# Reshaping a nanobody against a nicotinamide-nucleotide adenylyltransferase

A leucine on one of the target's helices offered a greasy foothold in a site otherwise rich in charged side chains. The target was nicotinamide-nucleotide adenylyltransferase from the archaeal TACK group, possibly a single domain of it, and the binder was a nanobody. None of these binders was made or assayed, so every structure and outcome is a prediction.

Target sequence: MRGLMMGRFQPFHLGHLKLAEQILKECDEVIIAITSSQFNYLEKDPFTAGERIEMIHNSLKDISIDMSKIFVVSLENQFNVATWASYLKSALPHFDKVYSGNDYVSMLLSDSGIHVVKPVFLDRTKFNATKIRNMIILNENWKDFVPNAVYELLIKINAKNRLTVISKTDTKPTEH

Starting nanobody: EVQLVESGGGLVQAGGSLRLSCVASGITDDLWYMAWYRQPPGNERDWVATIFSLKIEYADSVKGRFTVSRDNAKNTLYLQMNSLEPEDTATYYCWDKLRQIWGQGTLVTVSS

The two are predicted to dock like this:
Amino acid sequence: MRGLMMGRFQPFHLGHLKLAEQILKECDEVIIAITSSQFNYLEKDPFTAGERIEMIHNSLKDISIDMSKIFVVSLENQFNVATWASYLKSALPHFDKVYSGNDYVSMLLSDSGIHVVKPVFLDRTKFNATKIRNMIILNENWKDFVPNAVYELLIKINAKNRLTVISKTDTKPTEH
Amino acid sequence: EVQLVESGGGLVQAGGSLRLSCVASGITDDLWYMAWYRQPPGNERDWVATIFSLKIEYADSVKGRFTVSRDNAKNTLYLQMNSLEPEDTATYYCWDKLRQIWGQGTLVTVSS
């Protein structure tokens, strides 16, 4: 039994880590798929796919998860929503069910015959990547909302400066 | 809604033992990321111990004397306190980090 979770992970936070562990209690393995993997250094997508992979990998390793049960995979955005389920089946390892609290995602996948499970306890008011990014810019207590491995990475790459510069920039280098 | 209630505090002589409990109500999953803190009289809250998934960590001042455990069937976090010293006198709080909630605390007094 293999479960799938998907997200931008901008950044990976404790709500994401809890969901990954929930999946491993209910399944033998988990696929953690990084969506919008081609985007980085943007206001909504400031961290690279490589940085996000490091966040996920090190956070799971730090709590002594058996890493042989983990797949970390990147997904690019797809323009045609109607073919999105076929894209997932092609781009990802085999999965038996998807964990998503997003009603739109659930509808799209269920319409394609994919089994969708709703996560147990996801407090989106406290664990929200946009709020965490804003707390970083404002030097608020964001450490409490992310795994220690994510905290250490974001300090190392000077995430506050990156986010601050991005938020002040009107022009994107590769915008189309 | 989720609430945390500590119990098991009281008066104990130095060298004695106490077992604190923190019962969580309104929870539909496991106690995943929990901590014990203590607040000595007239001081700020100090970290005591953390249980995070399968990982347990202790403050240096309590290592070897205190043990954290949990019983998910009862939604209860425990703190076993052995070899108590007068400096362990404090109000002890449990903390659920994922849900960002505190208990009301239980007073431990260690007399010499």
């Amino acid at each position: 039994m293999r479960g799938l979770m998907m997200g931008r992970f901008q950044p990976f936070h404790l709500g994401h880590l809890k969901l990954a562990e929930q999946i491993l209690k209910e399944c033998d393995e988990v696929i953690i798929a990084i969506t919008s993997s081609q985007f980085n250094y943007l206001e909504k997508d400031p961290f690279t796919a490589g940085e996000r992979i490091e966040m996920i990998h090190n956070s799971l390793k730090d709590i002594s998860i058996d890493m042989s049960k983990i797949f970390v995979v990147s997904l690019e955005n797809q323009f045609n929503v109607a073919t999105w389920a076929s894209y997932l089946k092609s781009a990802l390892p085999h999965f038996d069910k998807v964990y998503s609290g997003n009603d739109y995602v659930s509808m799209l996948l269920s319409d394609s015959g994919i089994h969708v499970v709703k996560p147990v306890f996801l407090d989106r008011t406290k664990f929200n990547a946009t709020k965490i990014r804003n707390m970083i810019i404002l030097n608020e207590n964001w450490k409490d909302f992310v795994p220690n491995a994510v905290y250490e990475l974001l300090i190392k790459i000077n995430a506050k400066n990156r986010l601050t510069v991005i938020s002040k920039t009107d022009t994107k280098p590769t915008e189309h | 809604e989720v609430q945390l209630v500590e119990s098991g505090g009281g008066l104990v002589q130095a060298g004695g033992s106490l077992r604190l409990s923190c019962v969580a109500s309104g929870i539909t999953d496991d106690l995943w990321y929990m901590a014990w803190y203590r607040q000595p009289p007239g001081n700020e809250r100090d970290w005591v111990a953390t249980i995070f998934s399968l990982k347990i960590e202790y403050a240096d001042s309590v290592k070897g004397r205190f043990t954290v455990s949990r019983d998910n069937a009862k939604n209860t976090l425990y703190l076993q306190m052995n070899s108590l010293e007068p400096e362990d006198t404090a109000t002890y709080y449990c903390w659920d980090k994922l849900r960002q909630i505190w208990g009301q605390g239980t007073l431990v007094t260690v007399s010499s």

Residues are numbered sequentially along each chain, not by an antibody scheme. That leucine, the target's L14, lay under the binder's CDR1 and CDR3 loops, while CDR2 reached the target's L17, E21 and I63. Each design was built on the current lead, the best sequence up to that point, and compared with it.

## 1. I27L/Y33N

The CDR1 pair I27L/Y33N gave a poorer predicted binder than the starting nanobody. The binder's I27 had made no lasting contact, whereas Y33 had rested against the target's L14. The variant could not be placed reliably. A small, polar asparagine would probably cover leucine less well than an aromatic ring, but the replacements were not tried separately.

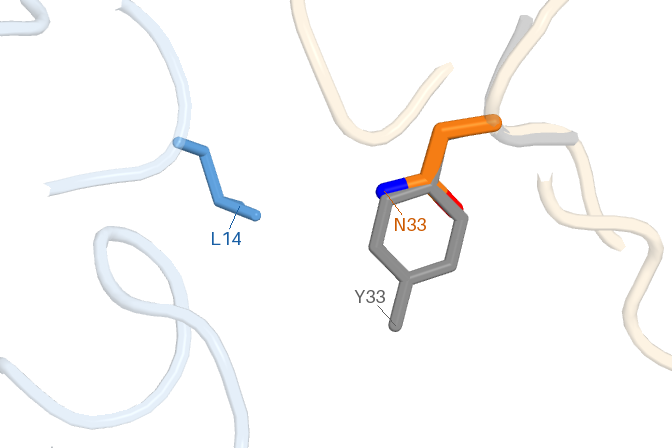
Y33N beside the target's L14, with the variant laid onto the earlier pose and the old side chain gray, the new one orange and target residues blue. Each close-up shows one of several predicted models, with close polar atoms joined by dashes; some don't hold up in repeat predictions, and the text doesn't count them.

## 2. W32V/K55N

W32V in CDR1 with K55N in CDR2 made a poorer predicted binder. The binder's tryptophan had lain across the target's L17, K18 and E21, hydrogen-bonding to E21, while K55 only grazed the target's D62. No dependable binding mode emerged. Valine lacks both the broad ring and its hydrogen-bond donor, a plausible cost in this pose, although K55N may have contributed.

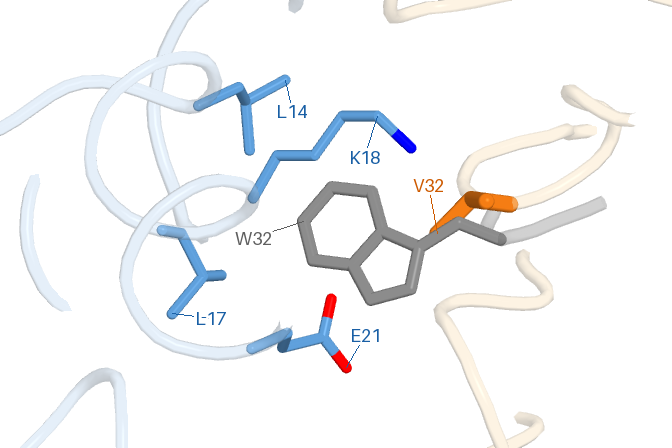
W32V with the target's L14, L17, K18 and E21.

## 3. Q100L

With Q100L in CDR3, predicted binding was about unchanged. The glutamine had touched the target's K126 and F145, and the leucine kept only F145. A better chemical match to phenylalanine may have offset the lost contact. The starting sequence remained the current lead.

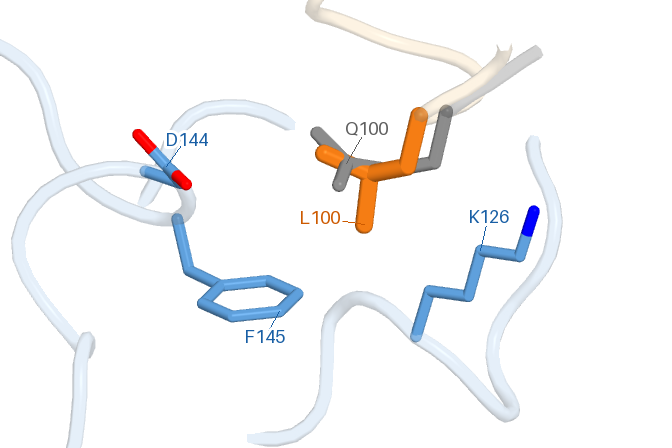
Q100L with the target's K126, D144 and F145.

## 4. K97I

K97I, also in CDR3, produced a poorer predicted binder. The lysine had leaned on the target's L14 and formed a salt bridge with its D144. Isoleucine cannot make that bridge, and on this background it apparently gained too little in return, since the model settled on no convincing complex.

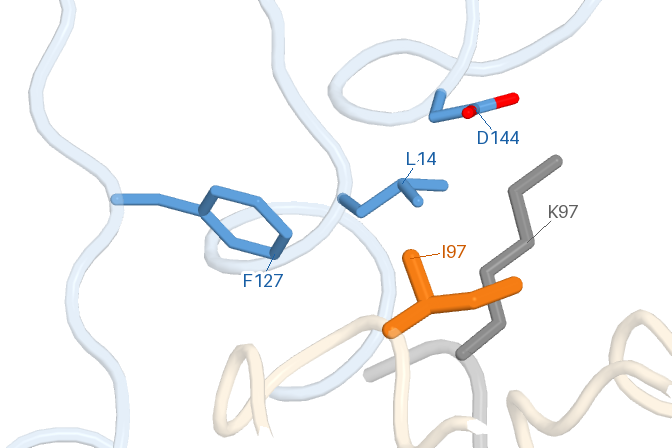
K97I with the target's L14, F127 and D144.

## 5. K97I/Q100L

Combining the two as K97I/Q100L gave a better predicted binder, which became the current lead. The binder's I97 met the target's L14 and F145, and its L100 met K126 and F145. The nanobody also moved: its W32 gave up contacts with the target's L17 and K18 and the hydrogen bond to E21, while its L31 settled against K18 and E21, with a backbone hydrogen bond to K18.

Neither replacement had helped alone. Together they seem to have formed a hydrophobic patch around the target's F145 that was worth more than the lost salt bridge.

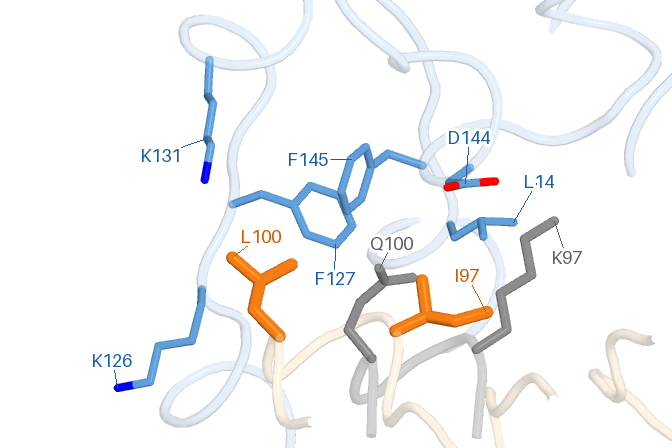
K97I/Q100L with the target's L14, K126, D144 and F145.

## 6. L98Q/L100G

L98Q/L100G in CDR3 was a far poorer predicted binder. The binder's L98 had nestled among the target's L14, G15, K18, F121 and F127, its backbone hydrogen-bonded to that of K126, and L100 had covered K126 and F145. The new complex was too uncertain to interpret. Making one leucine polar and removing the other's side chain probably stripped away much of the loop's hydrophobic contact.

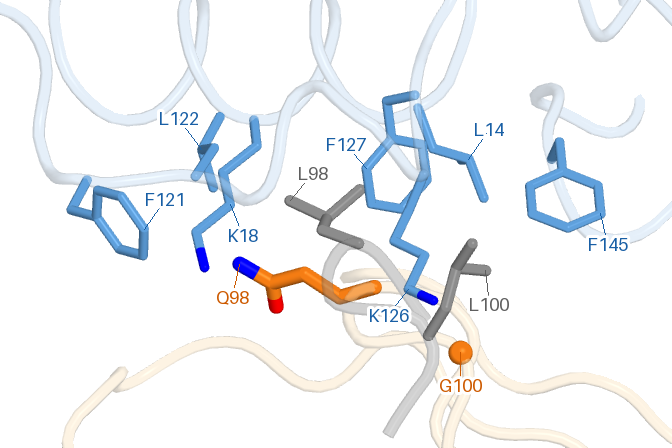
L98Q/L100G with the target's L14, K126, F127 and F145.

## 7. L31F/L98R

Pairing L31F in CDR1 with L98R in CDR3 also yielded a much poorer predicted binder. The binder's L31 had lain along the target's helix at K18, E21, Q22 and K25, and no trustworthy pose remained. Phenylalanine may have been too bulky there, or arginine may have brought positive charge into a largely nonpolar pocket beside the target's K18.

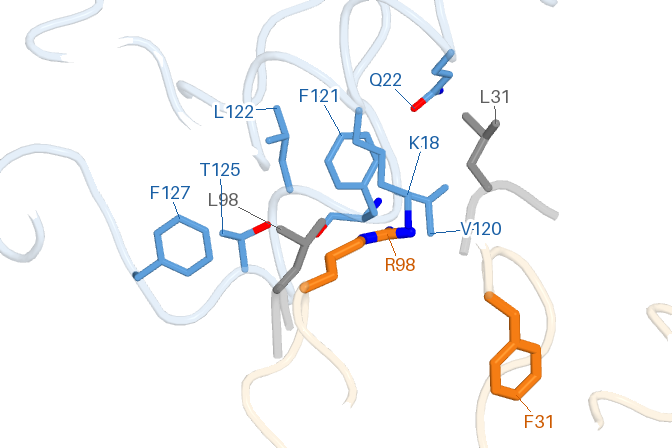
L31F/L98R, laid onto the earlier pose, with the target's K18, Q22, F121 and F127.

## 8. L98E/L100E

The CDR3 replacements L98E/L100E left a far poorer predicted binder, with no clear position on the target. Glutamates might seem to suit the target's K18 and K126, but the leucines had also covered its L14, F127 and F145. Shedding water from a carboxylate against such residues is expensive, and probably outweighed any attraction to the lysines.

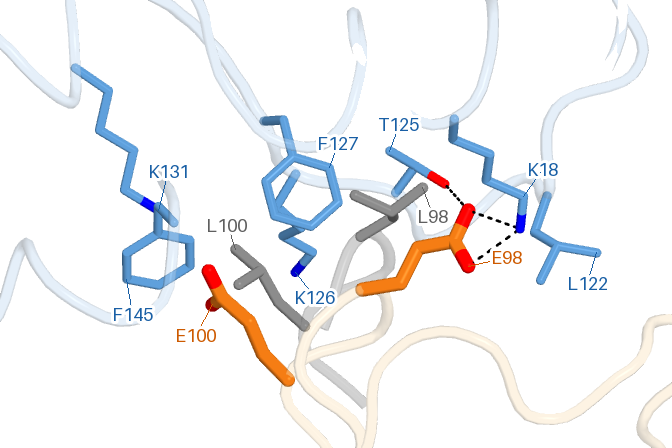
L98E/L100E with the target's K18, K126, F127 and F145.

## 9. F52Y/L98N

F52Y in CDR2 together with L98N in CDR3 gave a much poorer predicted binder. The binder's F52 had sat against the target's L17 and I63, and the variant's contacts could not be established. Tyrosine preserves the ring, whereas asparagine put another polar group where L98 had been. That pointed toward L98N, without isolating it.

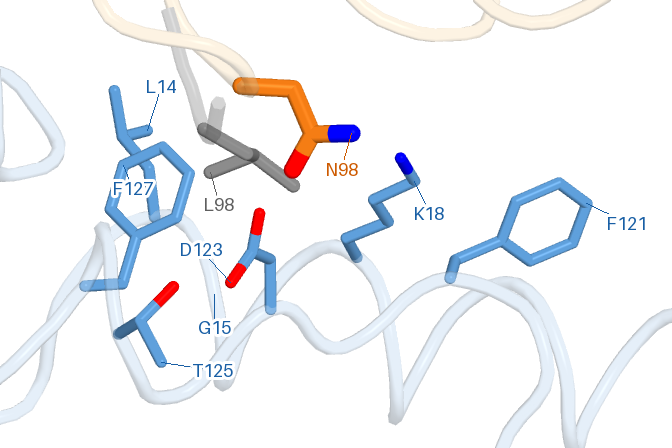
L98N with the target's L14, G15, K18, F121 and F127.

## 10. S53L/R99D

A far poorer predicted binder resulted from S53L in CDR2 and R99D in CDR3. The binder's S53 had hydrogen-bonded to the target's E21, which a leucine side chain cannot do. Its R99 had touched the target's R124, close to the like charges of that residue and K18. Aspartate might have eased this repulsion, but no credible complex was found, so any benefit went unseen.

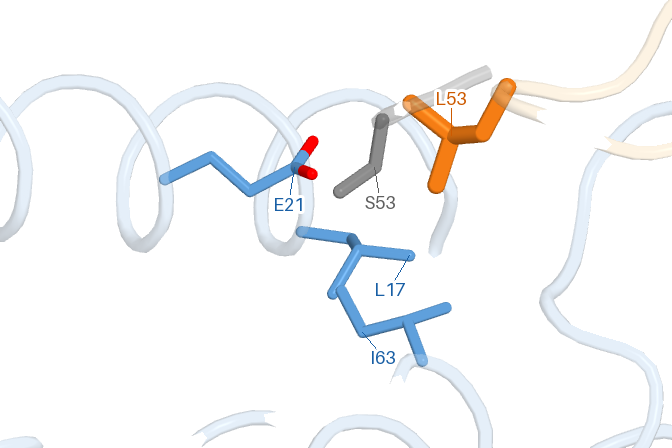
S53L with the target's L17, E21 and I63.

## 11. L98M

L98M in CDR3 was neither a better nor a poorer predicted binder, and the current lead kept its leucine. Methionine retained the target's L14, G15, K18 and F127 and the backbone bond to K126. It lost F121, while the binder's R99 no longer lay near the target's K18. The pocket appeared to accept another nonpolar side chain of similar size.

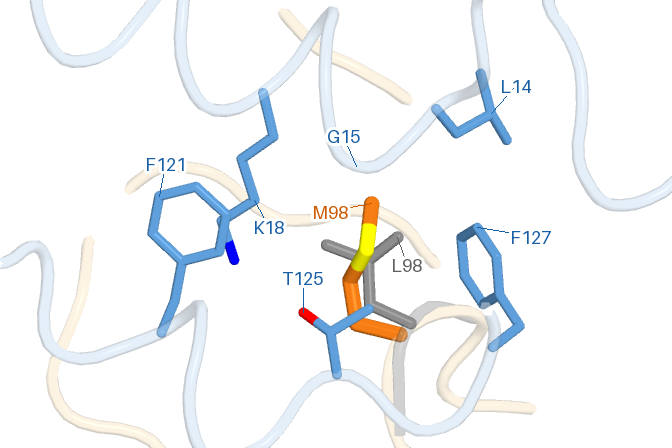
L98M with the target's L14, G15, K18, F121 and F127.

## 12. L31D/F52D

With L31D in CDR1 and F52D in CDR2, the nanobody was a much poorer predicted binder, and its placement became uncertain. The old leucine had lain against the target's helix beside E21, which could repel an aspartate. The old phenylalanine had covered the target's L17 and I63, both poor partners for a charge. Either replacement could have accounted for the loss.

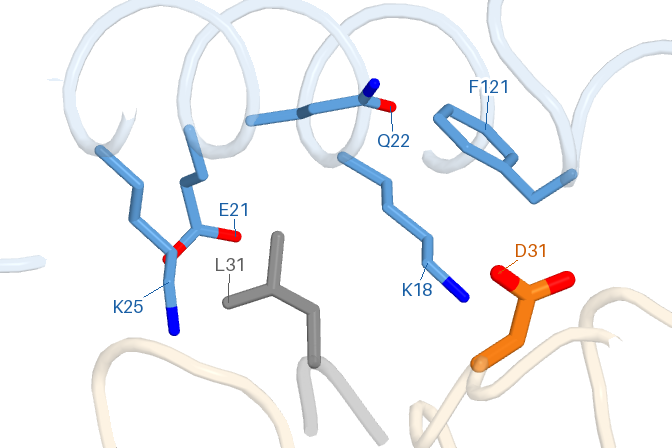
L31D, laid onto the earlier pose, with the target's K18, E21, Q22 and K25.

## 13. D30Q/R99L

D30Q in CDR1 plus R99L in CDR3 made a far poorer predicted binder, again without a reliable pose. The first removed a salt bridge to the target's K25. The second removed an arginine that had touched the target's R124 despite their shared charge. These contacts did not reveal which loss mattered more.

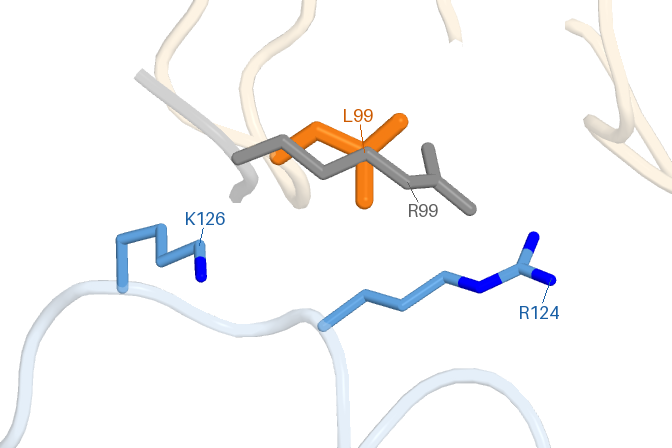
R99L, laid onto the earlier pose, with the target's R124 and K126.

## 14. D30Q/F52Y

D30Q in CDR1 with F52Y in CDR2 was a better predicted binder and took over as the current lead. The binder's Q30 merely brushed the target's K25. Its Y52 kept the target's L17 and I63, added L14 and P147, and hydrogen-bonded to the backbone of N148. Nearby, the binder's S53 and E57 gained contact with the target's I63 and N148, respectively.

The new contacts suggested that tyrosine's hydroxyl helped seat CDR2, though neither replacement was tried alone. Their success together also cast suspicion on their earlier partners, L98N and R99L.

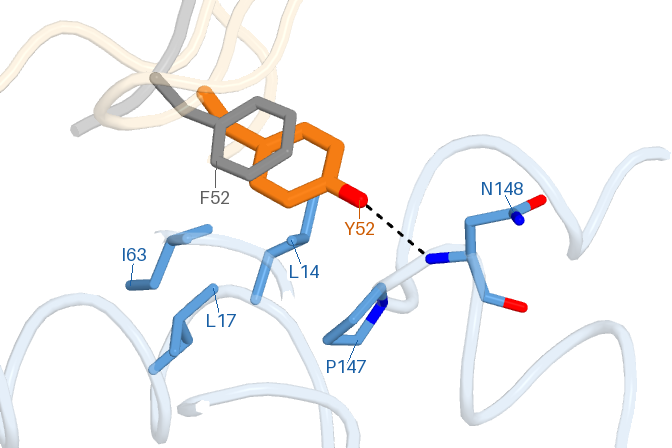
F52Y with the target's L14, L17, I63, P147 and N148.

## 15. K55H

K55H in CDR2 gave a better predicted binder and was adopted as the current lead. The lysine had only skimmed the target's D62, I63 and N148, and the histidine stayed in faint contact with the last two. Such light contacts did not explain the gain.

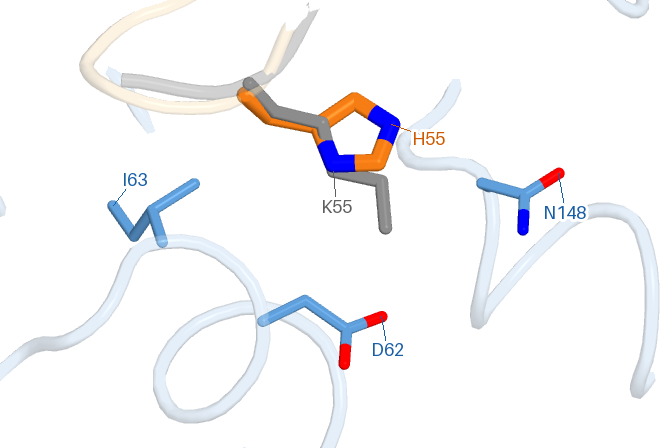
K55H with the target's D62, I63 and N148.

## 16. T28W

T28W in CDR1 left predicted binding much as it was, and was not kept. Neither threonine nor tryptophan held a steady contact with the target, so the larger ring apparently had nothing to grip.

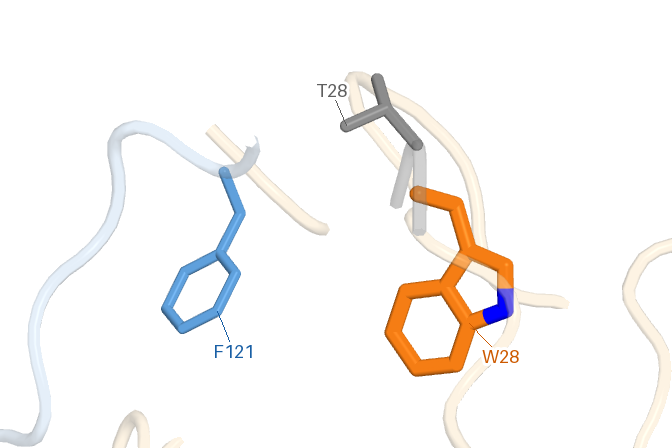
T28W with the target's F121.

## 17. L98P/R99L

L98P/R99L in CDR3 was a far poorer predicted binder, with no well-defined complex. The binder's L98 had filled its pocket and bonded to the backbone of the target's K126, while R99 lay near the target's K18. Proline lacks a backbone NH and constrains the loop, so it may have disrupted both bond and fit. R99L, already suspect, could have shared responsibility.

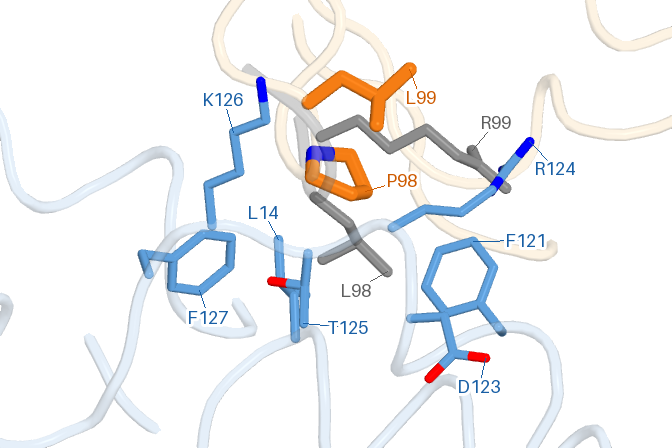
L98P/R99L with the target's L14, R124, K126 and F127.

## What this target wants

The best design was the fifteenth, carrying D30Q/F52Y/K55H/K97I/Q100L. It was a far better predicted binder than the start, and its interface was modelled with confidence.

Final nanobody: EVQLVESGGGLVQAGGSLRLSCVASGITDQLWYMAWYRQPPGNERDWVATIYSLHIEYADSVKGRFTVSRDNAKNTLYLQMNSLEPEDTATYYCWDILRLIWGQGTLVTVSS

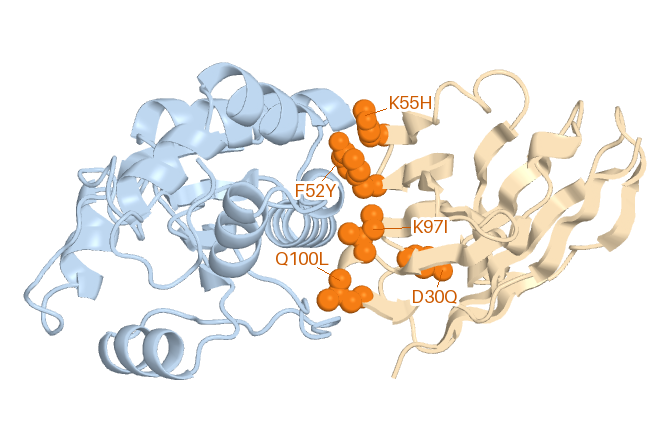
The whole final complex, with the target pale blue, the binder pale orange and side chains that differ from the start as orange spheres.

The predictions favored a hydrophobic CDR3. The binder's I97 and L100 helped only as a pair, joining W95 around the target's F145. Position 98 suited leucine or methionine, lodged against the target's L14 and F127 with a backbone bond to K126.

Along the target's L14 to K25 stretch, the favored design used L31 for nonpolar contact, and Y33 and S53 for hydrogen bonds to the target's E21. The binder's Y52 joined ring contact with a bond to the target's N148 backbone, and histidine was preferred to lysine at 55. Around this core, the binder's D29 and E57 formed salt bridges with the target's K18 and K143, and its framework Y37 hydrogen-bonded to N141 and D144.

The predictions argued against polar, charged or proline residues at binder position 98, glycine or glutamate at 100, aspartate at 31 or 52, and replacing R99 merely for its nearby like charges, although each warning came from paired replacements. Overall, they favored covering the target's nonpolar side chains and hydrogen-bonding beside them, even at the price of a salt bridge.